# Recognition of ZapA by a nanobody

The surface covered by this nanobody spans two helices and their connecting loop in ZapA, a cell division protein from Loigolactobacillus. Aliphatic side chains give it a hydrophobic middle, with polar and charged groups around them.

Target sequence: MAEQKRRFKVVIDGKSYIIIGDATDAHIQAVTQLVNEQLKQIKSLVPNLDDEQAAILLAINTVSDQLKQQATIEQLEKENKQLKQQSSASDDSDEKQRGN

Starting nanobody: QVQLQESGGGLVQAGGSLRLSCAASGRTISLYIVGWFRQAPGTEREFVAAILVLFEITYYADSVKGRFTISIDKAKNTVYLQMNSLKPEDTAVYYCAAKDLLNSRGGYDYWGQGTQVTVSS

In silico complex, binder last:
């Protein structure tokens, strides 16, 4: 499949941008909506928050969420491996009991 | 979890000064916005001042600019509100509030119990 860059016009905090990339329309619209929603929340915390401060706070929030989500993924993967090992051990025990 | 305890409220004559303290415990507040809000009887709670601790950037309501100063002592994990040139209209319960910068949800997460400030004419 040939790699094609697409252009997406988005509005973030009232300003227009062109995003270039290999993504779906649905993904770009979801990202744009979430960025705008989070910027609105951040700007409601204090009066006269400037655009640079708001962007930095959004970046801090987003990176923090990414790290928390990665830690959760790693914990769930560890638990899944433990459950698979417990299930395999239980099946082996049941088979030995019936074989007797 | 962070717990907030206000102190320094009291009765003062118009034109006088008070310093409120907001002592935070449980966590260092370096990654928080810490703010002061106030509420008089029969009114909605209103924003007074806040400090973005990470950058030590301060924000003030128009009604208190030039009279109130918010500051932080990072070693004591404590935010102060120096209130000068007090007016009877400043009479309210003052609440300290904190917003965790690492929490992407909503407004201020933690609230103190409040301290009464009464300014007599």

Residues are numbered sequentially along each chain, without an antibody numbering scheme. All structures and effects described here come from computation, and none from experiment. Each variant is built on and compared with the incumbent, the best design so far, and every replacement is in the nanobody.

## 1. L52F/Y108S

Leu52 in CDR2 rests against target Leu57, while Tyr108 in CDR3 lies on target Leu45 and hydrogen-bonds to its backbone. The pair of replacements is predicted to diminish binding sharply. No reliable binding geometry emerges. Crowding by phenylalanine or loss of the tyrosine ring could each be responsible.

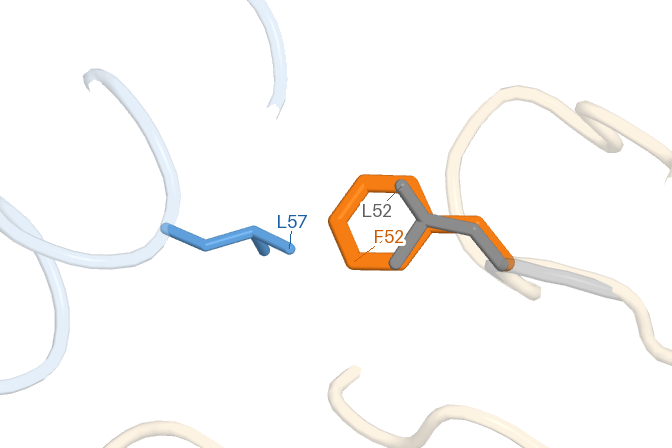
L52F, overlaid on the incumbent's pose beside target Leu57, with the old side chain gray, the new one orange and target residues blue. In every panel, a dashed line is a polar contact in that particular model; only those that persist from model to model count as bonds in the text.

## 2. G106L/Y108F

Gly106 in CDR3 grazes target Gln41 and Leu45, and Tyr108 supplies both packing and a hydrogen bond at Leu45. Together the replacements are predicted to be severely damaging, and the complex is poorly defined. Phenylalanine lacks the hydroxyl and leucine restricts a flexible backbone, but their effects cannot be separated.

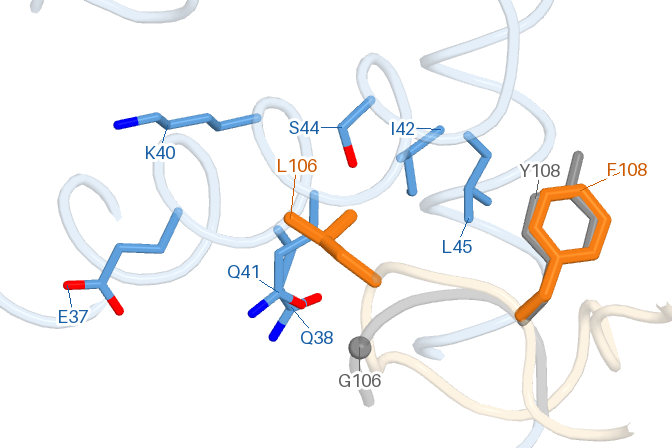
G106L/Y108F, overlaid on the incumbent's pose near target Gln41, Ile42 and Leu45.

## 3. Y59I

Tyr59 in CDR2 contacts Val46 and Leu49 in the target loop and hydrogen-bonds to target Gln53. Isoleucine is predicted to diminish binding greatly. The model finds no dependable placement, probably because a shorter aliphatic group offers neither the ring's reach nor its polar tip.

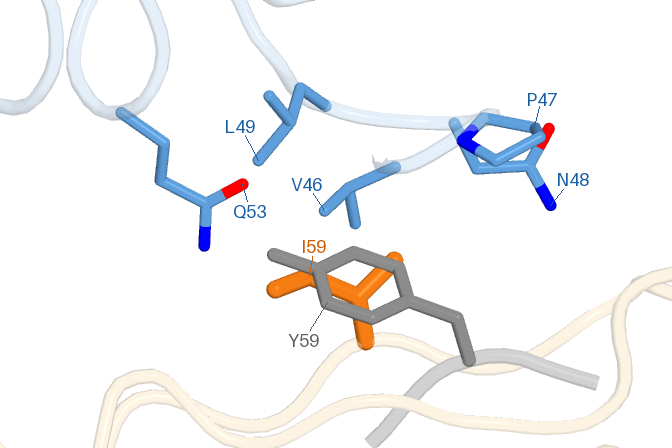
Y59I with target Val46, Leu49 and Gln53.

## 4. Y108W

This variant changes only Tyr108, the nanobody's partner for both the side chain and backbone of target Leu45. The replacement is predicted to be highly damaging. With the docking uncertain, one can only infer that aromatic character is insufficient and that tyrosine's shape or hydroxyl matters.

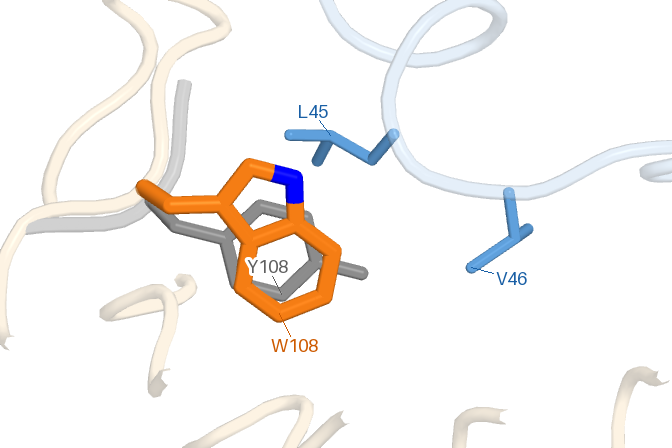
Y108W, overlaid on the incumbent's pose next to target Leu45 and Val46.

## 5. T58A

Thr58 in CDR2 has no persistent contact with ZapA. Alanine is predicted to be tolerated, leaving binding about the same. It makes no lasting contact either, which probably explains the indifference. The starting design remains the incumbent.

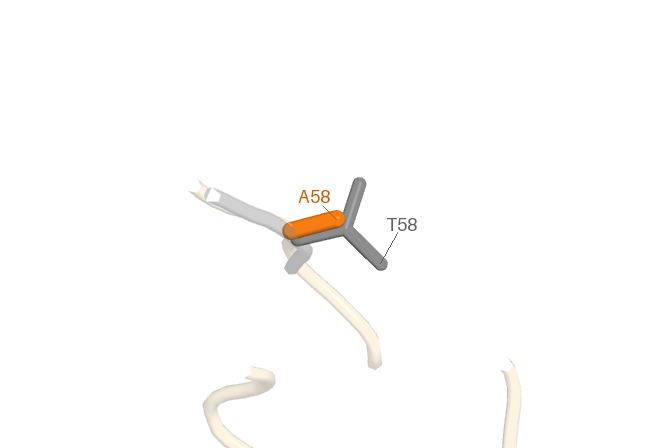
T58A, with no target residue close enough to be drawn.

## 6. N103H/G106A

In CDR3, Asn103 brushes target Asn61, and Gly106 skims target Gln41 and Leu45. The combination is predicted to diminish binding. No trustworthy arrangement results. Since the original contacts are so light, an altered loop shape is a plausible cause, though neither replacement can be singled out.

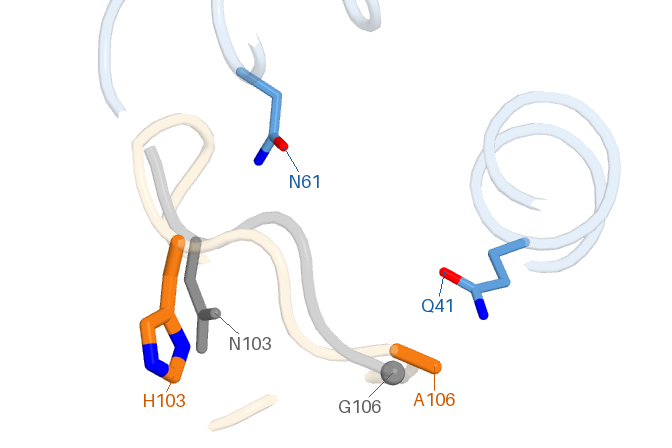
N103H/G106A with target Gln41 and Asn61.

## 7. K99L

Lys99 in CDR3 lies against target Leu45. Leucine here is predicted to be very damaging and leaves the binding mode unresolved. Although it seems a natural partner for another leucine, it may lack the reach and flexibility of lysine's hydrocarbon stem.

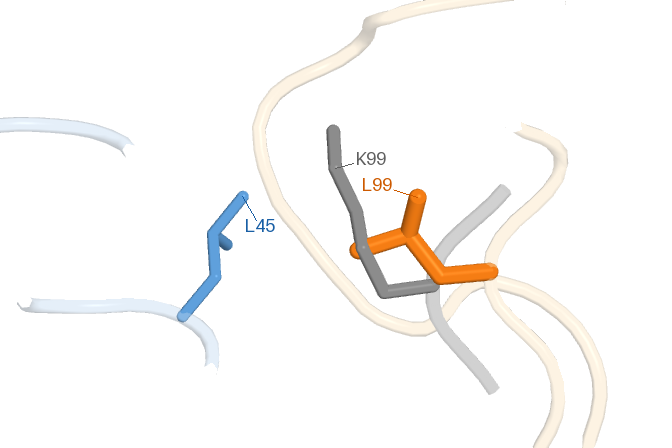
K99L beside target Leu45.

## 8. N103H/G107P

Asn103 and Gly107 in CDR3 make only glancing contact with target Asn61 and Leu45, respectively. Replacing both is predicted to diminish binding steeply, with no convincing complex. Proline could forbid a conformation open to glycine, but histidine, shared with variant 6, may also contribute.

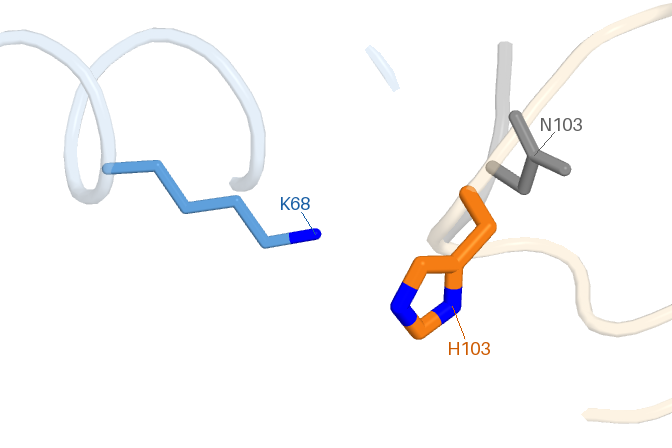
N103H, one of the two replacements, with target Lys68.

## 9. G107W

Here Gly107, at the fringe of target Leu45, is replaced alone. The change is predicted to be damaging. Tryptophan does settle against Leu45, so the contacts do not explain the loss. The loop may pay more for giving up glycine than it recovers in packing.

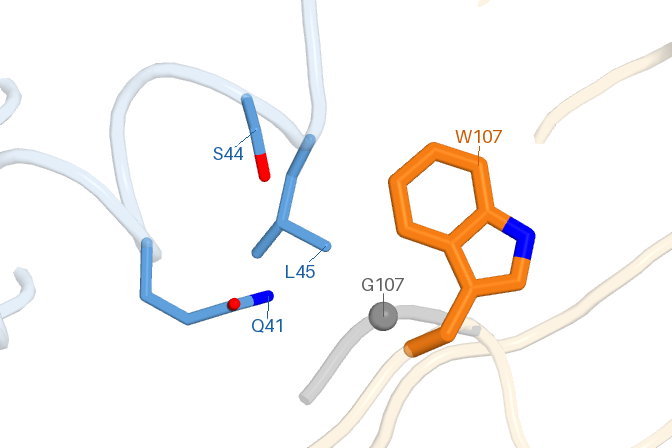
G107W near target Gln41, Ser44 and Leu45.

## 10. S104T

Ser104 in CDR3 touches target Asn61 and hydrogen-bonds to target Asp65. Threonine is predicted to diminish binding drastically. It retains a hydroxyl, yet no stable placement is found. Branching immediately beside the backbone may suit this loop poorly.

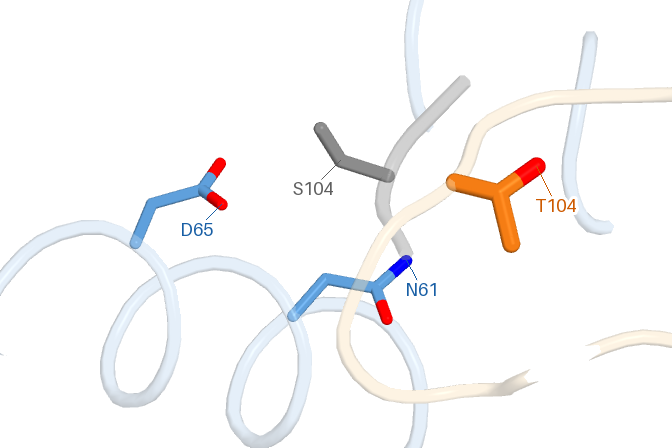
S104T, overlaid on the incumbent's pose with target Asn61 and Asp65.

## 11. F55Y

Phe55 in CDR2 leans on target Ile56. Tyrosine is predicted to be damaging, and the nanobody's position becomes uncertain. The added hydroxyl may be hard to accommodate against an aliphatic surface that offers it no partner.

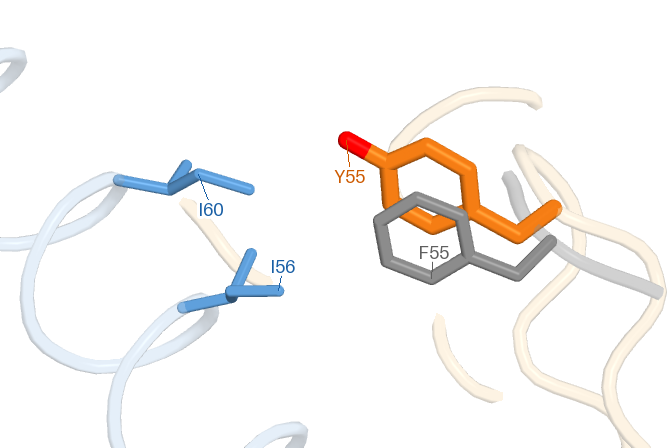
F55Y beside target Ile56 and Ile60.

## 12. S104L

Ser104, next to target Asn61 and bonded to Asp65, now becomes leucine. This is predicted to boost binding, and the variant becomes the incumbent.

Leu104 gives up the Asp65 bond but nestles among target Ile42, Leu45, Leu57 and Asn61, while its backbone hydrogen-bonds to target Gln41. Elsewhere, nanobody Ile33 shifts from target Leu45 to Val46, the backbone of nanobody Leu101 gains a bond to Asn61, and that of Leu102 loses one to target Lys68. The likely benefit is burial of a hydrophobic patch spanning both helices. Leucine branches farther from the backbone than threonine and can reach deeper.

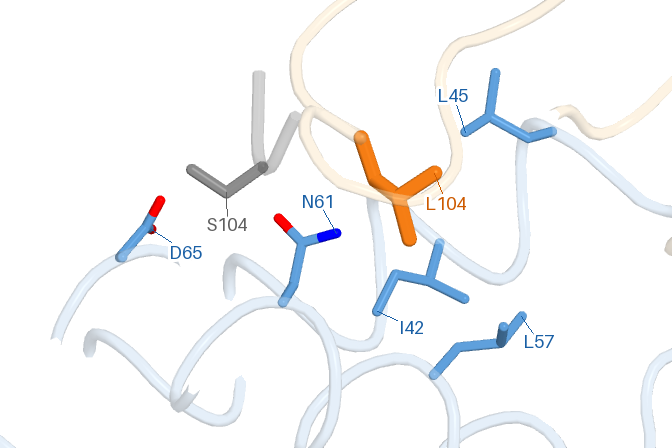
S104L with target Ile42, Leu45, Leu57, Asn61 and Asp65.

## 13. N103T

In the new incumbent, Asn103 still only brushes target Asn61. Threonine is predicted to be strongly damaging, and no credible docking remains. So faint a contact cannot readily account for this. Asparagine may instead support a turn that positions its neighbour Leu104.

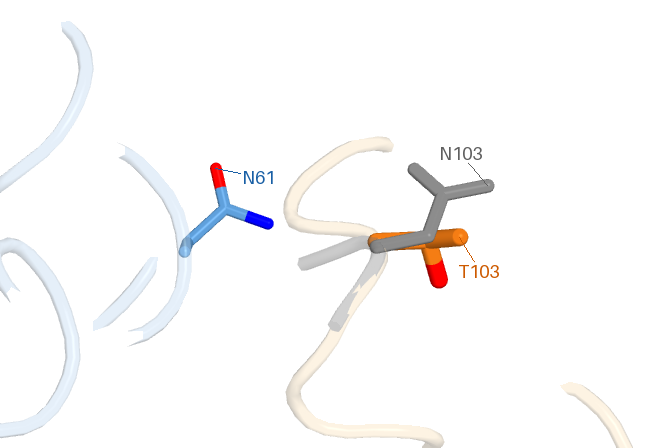
N103T beside target Asn61.

## 14. R105V

Arg105 in CDR3 has marginal contact with target Gln41. A valine here is predicted to diminish binding substantially. It remains just as marginal, but nanobody Leu104 loses its packing against target Leu45, even as the Leu102 backbone regains its bond to target Lys68. The loop seems to shift at the expense of a more valuable hydrophobic contact.

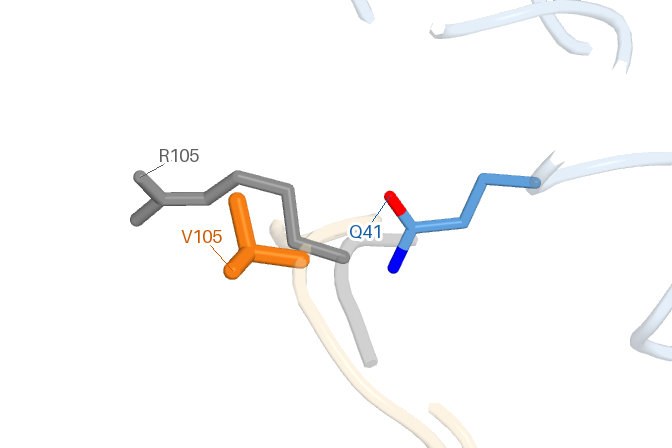
R105V beside target Gln41.

## 15. T58A/L101V

Thr58 has no steady partner, whereas Leu101 in CDR3 contacts target Leu57 and bonds through its backbone to target Asn61. The pair is predicted to be advantageous, and both replacements pass into the new incumbent.

Ala58 stays clear of ZapA, and Val101 preserves both interactions. Nanobody Phe55 recovers its contact with target Ile56, and the Leu102 backbone gains a bond to Asn61. The smaller valine may allow closer seating. T58A was neutral on the starting design, but neither replacement is tested alone on this background, so the credit remains uncertain.

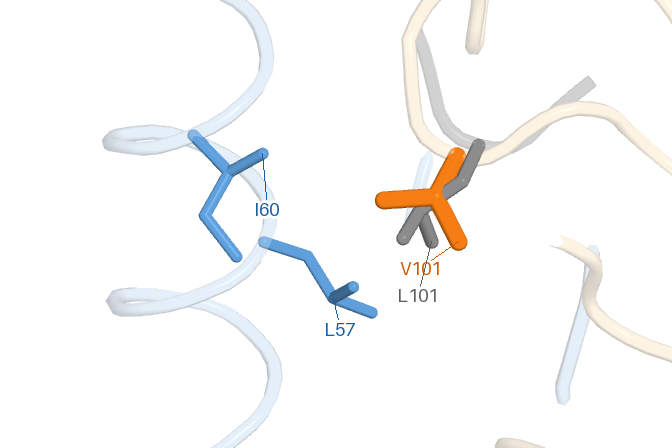
L101V, one of the two replacements, with target Leu57 and Ile60.

## 16. I57K

Ile57 in CDR2 rests on target Gln53. Lysine is predicted to boost binding and is carried forward. It keeps the Gln53 contact and adds a salt bridge to target Asp50. Its stem probably stands in for isoleucine while its charged tip complements the acidic loop residue.

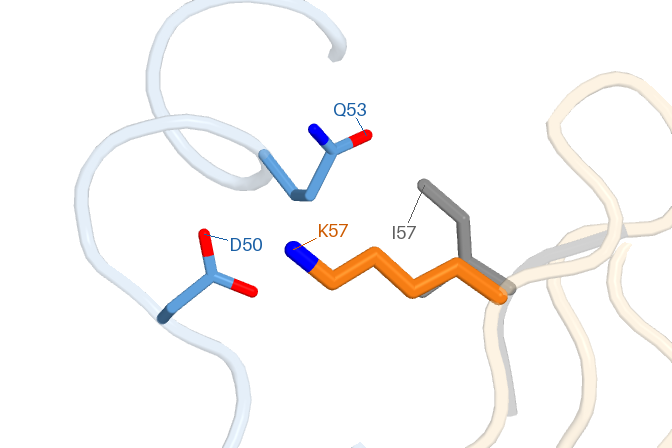
I57K with target Asp50 and Gln53.

## The resulting design

The best design overall carries I57K/T58A/L101V/S104L. It is predicted to bind far better than the starting nanobody, although confidence in the modelled interface is only moderate.

Final nanobody: QVQLQESGGGLVQAGGSLRLSCAASGRTISLYIVGWFRQAPGTEREFVAAILVLFEKAYYADSVKGRFTISIDKAKNTVYLQMNSLKPEDTAVYYCAAKDVLNLRGGYDYWGQGTQVTVSS

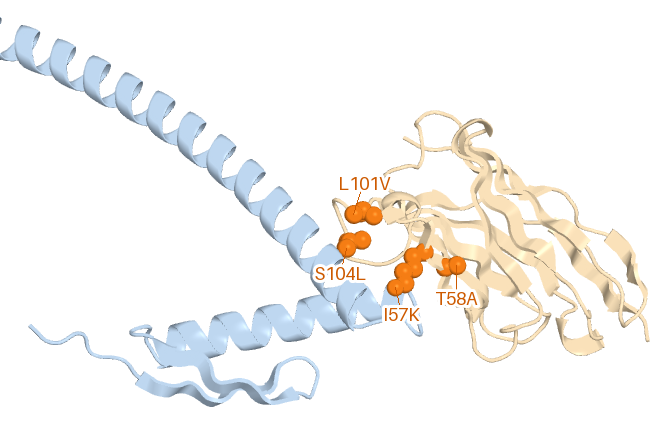
The whole final complex, with ZapA pale blue, the nanobody pale orange and side chains that differ from the start as orange spheres.

## What ZapA asks of a binder

The predictions favor hydrophobic coverage of target Ile42, Leu45 and Leu57. Leucine at nanobody position 104 reaches all three, supported by Lys99 and Tyr108 at Leu45 and by the aliphatic Leu52 and Val101 at Leu57. Target Ile56 is better matched by phenylalanine than by tyrosine at position 55.

Around this centre, the models favor well-placed polar groups. Lysine at nanobody position 57 pairs with target Asp50. Tyrosine at 59 covers the target loop and, in the final model, also hydrogen-bonds to Asp50. Tyrosine at 108 bonds to the Leu45 backbone, and the CDR3 backbone engages target Gln41 and Asn61.

The predictions disfavor replacing either tyrosine or Lys99, placing threonine at 103 or 104 or valine at 105, and adding bulk at Gly107. Gly106 and Leu52 are changed only in paired replacements, so the case for keeping them is weaker. Lightly contacting CDR3 residues deserve particular caution, since they appear to shape the loop that presents the main contacts.